The target is a JAB domain-containing protein from Hyphomicrobiales.

Target sequence: MWLVLGLRSRGQGRRESGAFLLGKWNGSTGRVKRVVFYDDLDPNAYQHGIITFHGHGLAALWAICRNTGLEVLADCHTHGNQNTGQSVTDQRNPMIPEVGHVALIFPHFAHMAPWTARGVGVHQYLGSFRWCRHDKDGLSDRIRLLLW

Starting binder sequence: MKKEAREALKALVEEQAAKGNKVKEISVTSEVEDGKIYVTPSVKFVDKDGNSVSEYDVQEVLGDASPDAKPKTTETYDVAGKTLAEVLALLDAL

Computed backbone of the complex, before any changes:
């Protein structure tokens, strides 16, 4: 619930928004404990109607991780339509370029049911600009949100 | 398709076959952005019941786009009835 509603309100129905999902790995599944929206790290992240995120925002993210003991499990952002696939630019520019990192794409600027992740694109970085899009039970197998 | 991408996809096909999964589809998407052509060969896997499992993408940059290049094209090969050897041979041909 918090993630979808937060993405929706910060997107204002007309722009992309995004967040980092922080938590702990339990084997291959990440249990999310905290959501950090991009504009909470950098107030100018959406200033030009596109997501612009710079190195000082990443430094702030890493400081939160050090202070809380949490890891970055995933990033997510919204698209304005039903297409939750990655663009060539998305594939070339992973937000966290580490093998195994998960990127989630929410449709319709997060104008979706807030109690489900149905329709969310689940992408996993494999290094060297290779990605795997997971279907079936892909999100629930990799990222668990306790506060849907 | 470049040798590295072909070898990566062939290895994934063999790995998934060892798990009992099958290739349903191979596609190659060509896209123009910032004057360059990006080609993404993709392989889609299904389980023994035909349910979608995953899709693997391997992006390549082929160089400068010609003035006549289309913004985006996709060629799709339905291989659901093909043997492992036939799928690997198709990857060798692409």
């Amino acid at each position: 619930m918090w993630l979808v509603l937060g993405l929706r309100s910060r997107g204002q129905g007309r722009r992309e928004s995004g967040a980092f999902l922080l938590g702990k790995w339990n084997g291959s599944t990440g249990r999310v404990k905290r959501v950090v929206f991009y504009d909470d790290l950098d107030p100018n992240a959406y200033q030009h109607g596109i997501i612009t995120f710079h190195g000082h925002g990443l430094a702030a993210l890493w400081a939160i991780c050090r202070n809380t003991g949490l890891e970055v499990l995933a990033d997510c952002h919204t698209h304005g339509n039903q297409n939750t696939g990655q663009s060539v630019t998305d594939q070339r520019n992973p937000m966290i370029p580490e093998v195994g990192h998960v990127a989630l794409i929410f449709p319709h600027f997060a104008h979706m049911a807030p109690w489900t992740a149905r329709g969310v694109g689940v992408h996993q970085y494999l290094g060297s600009f290779r990605w795997c899009r997971h279907d079936k039970d892909g999100l629930s197998d990799r990222i668990r949100l306790l506060l849907w | 398709m470049k040798k590295e991408a072909r070898e990566a996809l062939k290895a994934l096909v063999e790995e998934q076959a060892a798990k009992g999964n099958k290739v349903k589809e191979i596609s190659v998407t060509s896209e123009v952005e910032d004057g360059k052509i990006y080609v993404t060969p993709s392989v889609k896997f299904v389980d023994k019941d035909g349910n979608s499992v995953s899709e693997y993408d391997v992006q390549e940059v082929l160089g400068d786009a010609s003035p006549d290049a289309k913004p985006k094209t996709t060629e799709t090969y339905d291989v659901a009835g093909k043997t492992l050897a036939e799928v690997l041979a198709l990857l060798d041909a692409l």

All structures and binding changes described here come from a computational model that assesses predicted interfaces, not from measurement.

Trial 1 introduces E31S/S54G/E55R, and predicted binding falls. In the starting design, binder Glu31 rests against target Val88, binder Ser54 only grazes the target, and binder Glu55 forms a backbone hydrogen bond with target Arg133. The variant cannot be placed reliably on the target. Glycine may loosen the binder's third strand, and arginine brings positive charge near Arg133, but these effects are not separated.

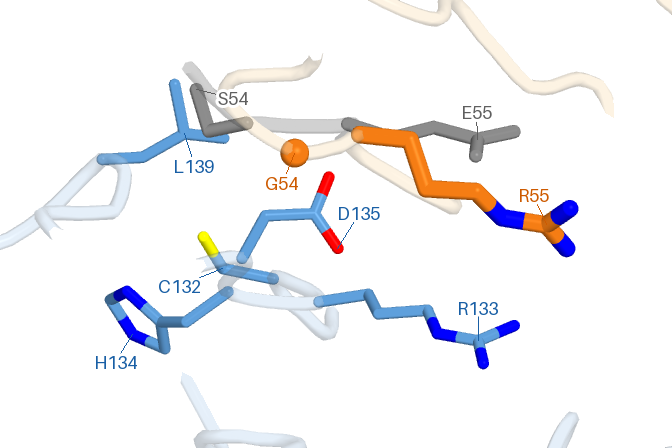
E55R and S54G near target Cys132, Arg133 and Asp135, with old side chains in gray, new ones in orange and target residues in blue. Each close-up shows one of several predicted models, with close polar atoms joined by dashes; only those that persist from model to model count as bonds in the text.

In trial 2, the D57G variant is compared with the running best, still the starting design, and its predicted binding is far worse. Asp57, in the loop after the binder's third strand, hydrogen-bonds to target Gln91 and pairs its backbone with target Trp131. With glycine, no dependable binding mode emerges. Losing the carboxylate and freeing the backbone probably undermine this arrangement.

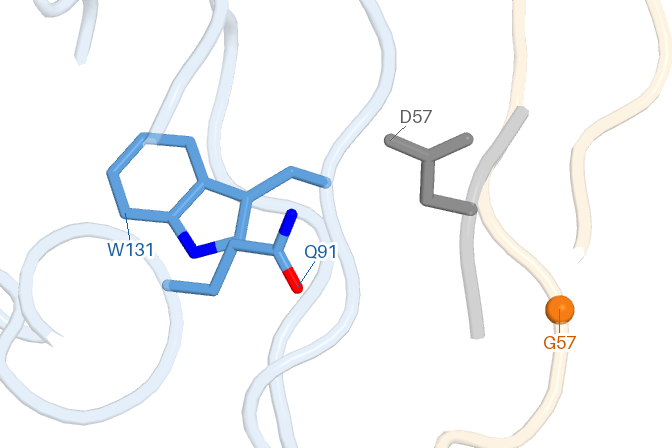
D57G with target Gln91 and Trp131.

If the binder is edited by E55A/Q59R, as in trial 3, it is expected to bind much less strongly. Binder Gln59 hydrogen-bonds to target Gln91 and the backbone of target Val88, and the variant's placement is uncertain. Alanine could in principle keep the backbone bond at position 55, whereas Arg59 may fit poorly near target Arg92, although neither substitution is tested alone.

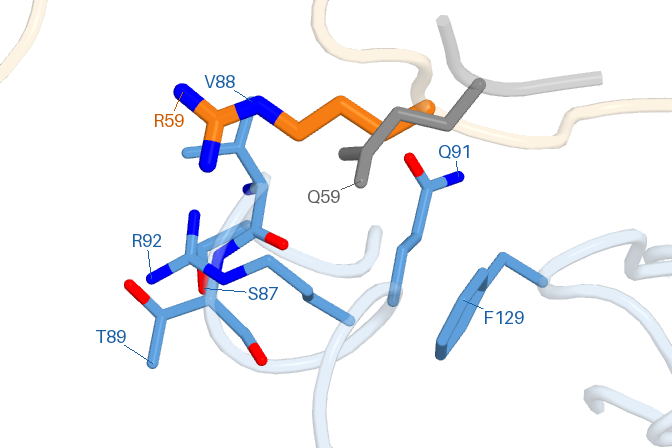
Q59R laid onto the earlier design's pose, near target Val88, Gln91 and Arg92.

Predicted binding strength for the Y38Q/E55K/D57A variant of trial 4 is far lower than for the running best. Tyr38, on the binder's second strand, lies against target Val88 and Arg92. The substitutions remove this ring, reverse the charge at position 55 and delete the carboxylate that bonds to target Gln91. Any of these could explain why the model finds no convincing complex.

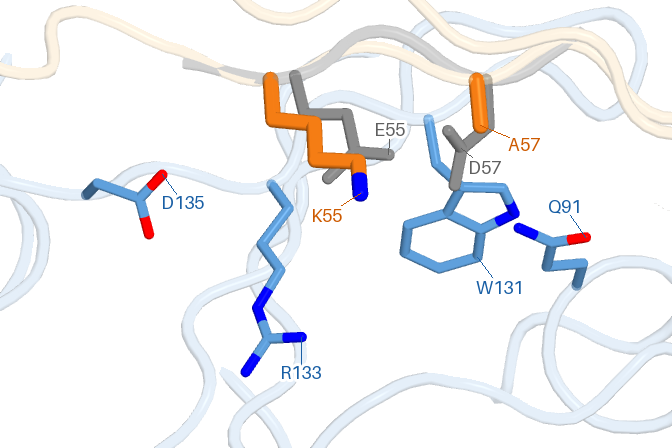
E55K and D57A laid onto the earlier design's pose, near target Gln91, Trp131 and Arg133.

Under Y56R, in trial 5, modelled binding is much worse. Tyr56, on the binder's third strand, covers target Leu126 and Cys132, and the arginine variant has no well-defined position on the target. A flexible, charged side chain is probably a poor replacement for an aromatic ring on this nonpolar patch.

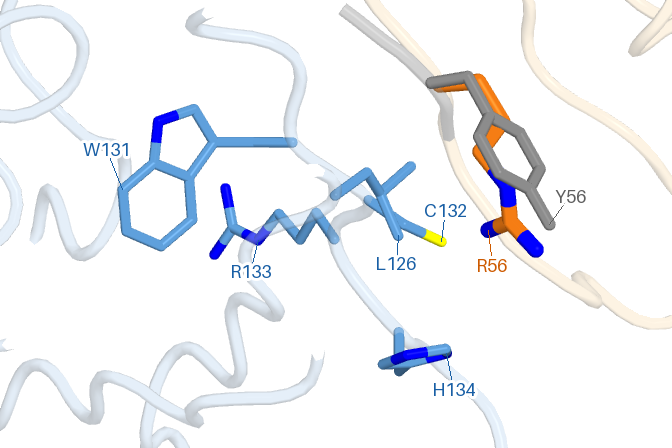
Y56R laid onto the earlier design's pose, near target Leu126 and Cys132.

Trial 6 introduces V58A, and predicted binding is essentially unchanged. Binder Val58 leans on target Arg130 from the loop, and alanine keeps that contact. The extra methyl groups of valine appear to add little in this pose, and the starting design is retained.

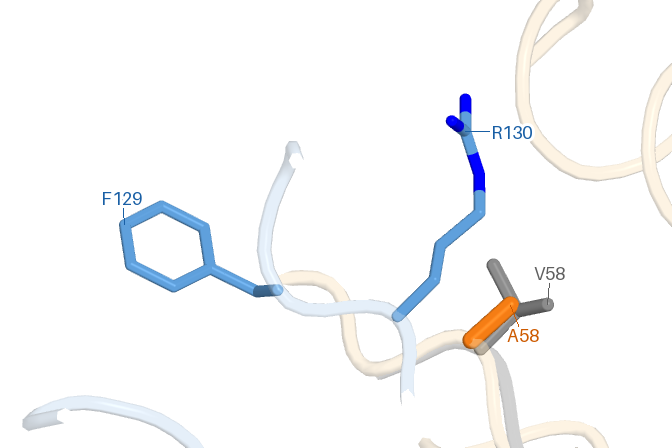
V58A with target Phe129 and Arg130.

The T40R/Y56R variant of trial 7 is judged far worse in predicted binding than the running best. Thr40, on the binder's second strand, only brushes target Gln91, and the variant cannot be positioned with confidence. Since Y56R alone gives a similar loss, the result shows only that Arg40 does not compensate for the missing tyrosine.

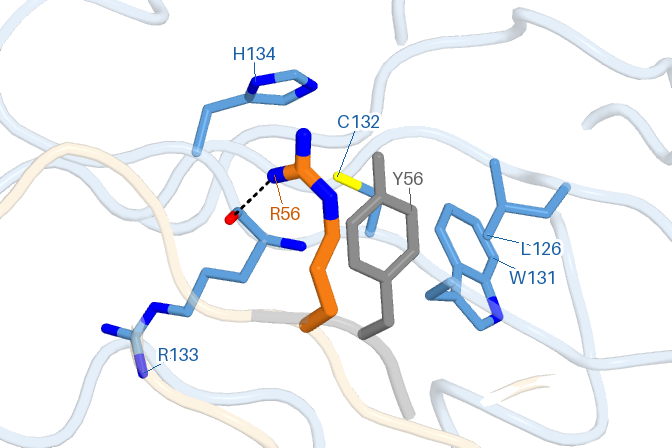
Y56R with target Leu126, Trp131 and Cys132.

With V53L/Q59I, in trial 8, the binder is expected to bind much less strongly. Binder Val53 pairs its backbone with target Asp135, a bond that leucine could also make. Isoleucine, however, lacks the amide of Gln59 for hydrogen bonding around target Val88 and Gln91. That is a plausible cause, but the variant's structure is too uncertain to confirm it, and Leu53 may contribute.

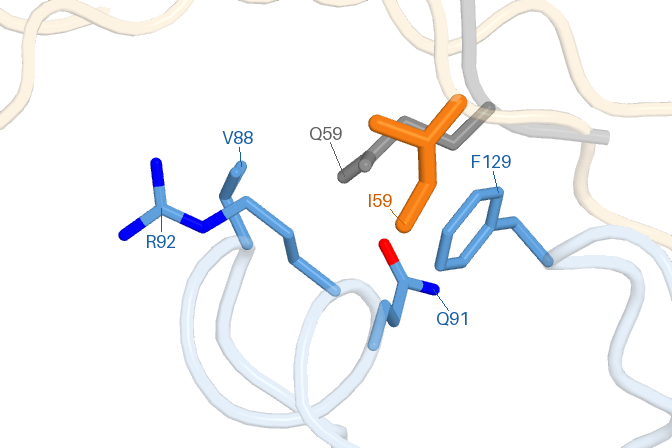
Q59I with target Val88, Gln91 and Arg92.

For the E33R/Y38F/E55M variant of trial 9, computed binding strength is far below that of the running best. Glu33, on the binder's first strand, hydrogen-bonds to target Thr89. The variant loses two acidic groups and the hydroxyl of Tyr38, and settles into no reliable pose. The added positive charge may be unwelcome on a target face rich in arginine.

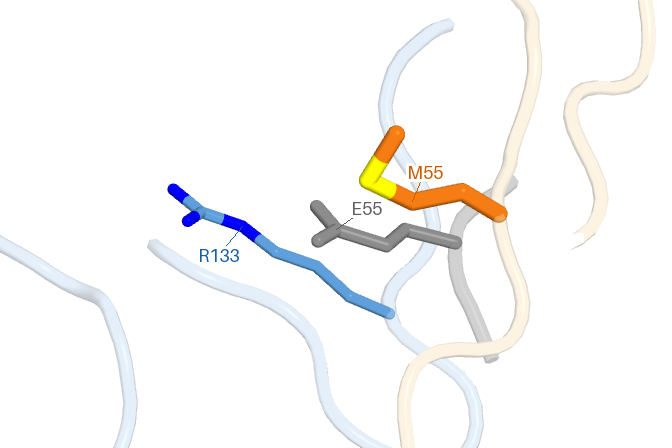
E55M with target Arg133.

Under E33K/E55K, in trial 10, predicted binding is worse. Both binder glutamates become lysines, and neither the bond to target Thr89 nor the pairing with target Arg133 can be confirmed in the poorly defined complex. Charge repulsion is again a reasonable inference, though it cannot be assigned to one position.

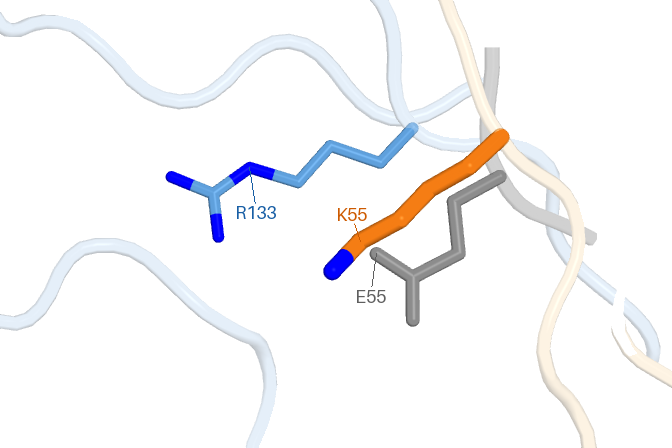
E55K with target Arg133.

Trial 11 introduces S52H, and predicted binding drops sharply. Ser52, on the binder's third strand, sits against target Asp135 and hydrogen-bonds to it. Histidine leaves the binding mode unresolved, perhaps because its rigid ring cannot reproduce the close approach of the hydroxyl in this pose.

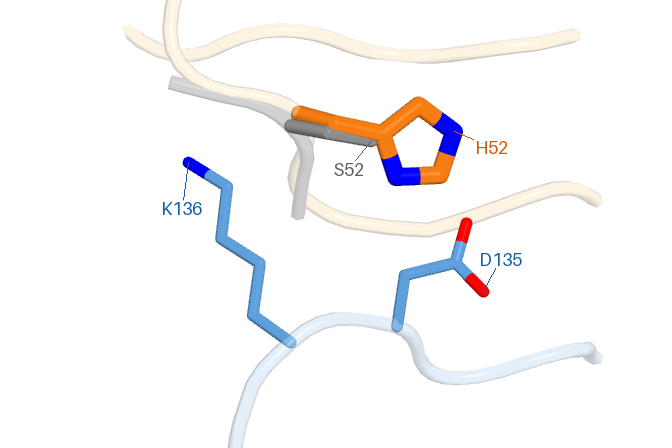
S52H with target Asp135 and Lys136.

In trial 12, the V53H/S54A/L62E variant is assessed against the running best, and its predicted binding is far better. The pose shifts along the target strand. The backbone bond to target Asp135 passes from binder position 53 to Ser52, and that to target Arg133 from Glu55 to Ala54. His53 now lies against target Cys132 and His134 and hydrogen-bonds to the latter.

Binder Tyr56 leaves target Leu126 and Cys132, Glu55 moves onto Leu126, and Glu15 of the binder's first helix gains a salt bridge with target Arg130. Binder Glu62, like the loop leucine it replaces, makes no lasting contact. His53 may favor the new strand register, but it is not tested alone. This variant becomes the running best.

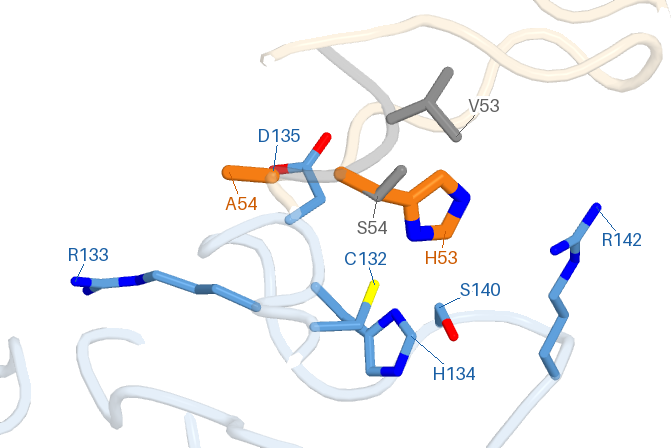
V53H and S54A with target Cys132, Arg133, His134 and Asp135.

If the running best is edited by A54S, as in trial 13, it is expected to bind more strongly. Both residues make the same backbone bond with target Arg133, so the contacts do not explain the gain. Restoring serine does show that the previous improvement did not require alanine. Ser54 is carried forward with His53 and Glu62.

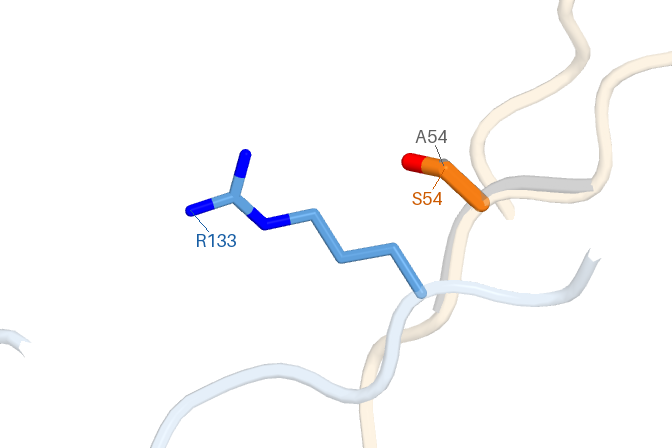
A54S with target Arg133.

Predicted binding strength for the T40I/S52Q variant of trial 14 is about level with the running best. Binder Ile40 only skims target Val88 and Gln91. Gln52 keeps serine's backbone pairing and contact with target Asp135 and adds a hydrogen bond to it, while binder Val58 reaches target Arg92. The shifted pose thus seems to accommodate a longer, flexible polar residue at position 52, but neither substitution is kept.

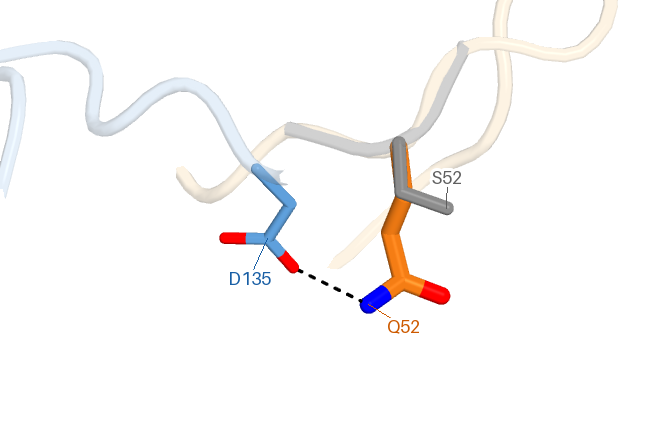
S52Q with target Asp135.

Under Y38R/E55R/Y56R, in trial 15, modelled binding is far worse. In the running best, binder Tyr38 lies on target Val88 and Arg92, and Glu55 touches target Leu126 and Cys132 and forms a salt bridge with Arg130. Binder Tyr56 hydrogen-bonds to target Gln86 and His123, rests on Gln91 and Trp131, and pairs with the Trp131 backbone.

The variant docks differently, with Arg38 just reaching target Ser28, Arg55 at Val99 and Arg56 against Trp25. Lost aromatic packing and repulsion from target arginines probably combine to disfavor the previous site.

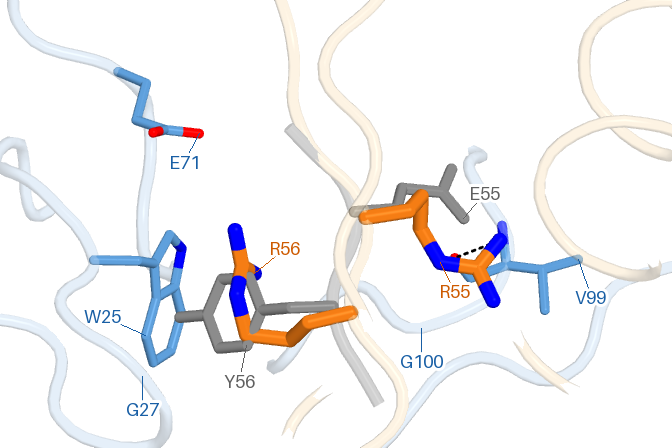
Y56R and E55R near target Trp25 and Val99, with the old binder laid onto the new pose.

Trial 16 introduces E55D/D57G, and predicted binding rises. Binder Asp55 keeps the salt bridge with target Arg130 and the contact with Cys132, but no longer reaches Leu126. Binder Asp57 rested against target Arg130, whereas Gly57 only grazes it, Gln91 and Phe129. Binder Val58 gains contacts with target Val88 and Arg92 and a backbone hydrogen bond to Gln91, while binder Glu60 loses its salt bridge with Arg92.

Unlike in trial 2, Asp57 no longer bonds to target Gln91 or Trp131, so glycine may now cost little and let the loop settle closer. The two substitutions are not separated, and both are kept.

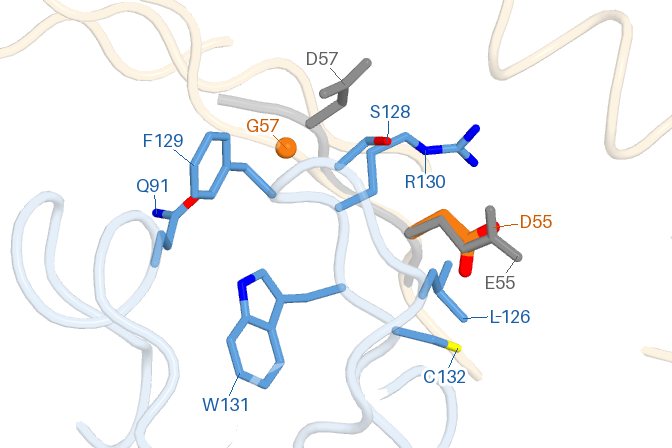
E55D and D57G with target Gln91, Arg130 and Cys132.

The best design overall is the starting binder with V53H/E55D/D57G/L62E. Its modelled interface is confident, and it is predicted to bind far better than the start.

Final binder sequence: MKKEAREALKALVEEQAAKGNKVKEISVTSEVEDGKIYVTPSVKFVDKDGNSHSDYGVQEVEGDASPDAKPKTTETYDVAGKTLAEVLALLDAL

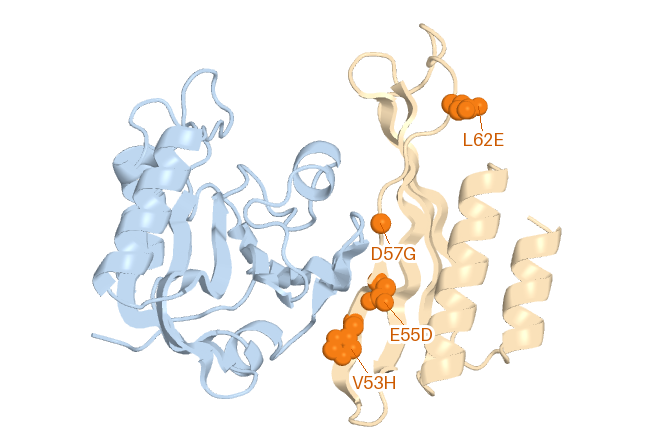
The final complex, with the target in pale blue, the binder in pale orange and side chains that differ from the start as orange spheres.

For this target, the predictions favor a binder strand that pairs through positions 52, 54 and 56 with the backbone of target Asp135, Arg133 and Trp131. Along it, they favor serine at 52 (with glutamine apparently tolerated), histidine at 53 facing target Cys132 and His134, serine over alanine at 54, and tyrosine at 56. Acidic side chains at binder positions 15 and 55 complement target Arg130. On the neighboring target helix, binder Tyr38 and Val58 cover Val88 and Arg92, Glu31 adds contact with Val88, and Glu33 hydrogen-bonds to Thr89.

The predictions disfavor arginine at binder position 56 and, in the starting pose, histidine at 52. Arginine or lysine at 33, 38 or 55 also appears best avoided, although these are tested only in combinations. Glycine at 57 is favored only in the shifted register alongside Asp55, so a substitution should be reconsidered whenever the pose changes.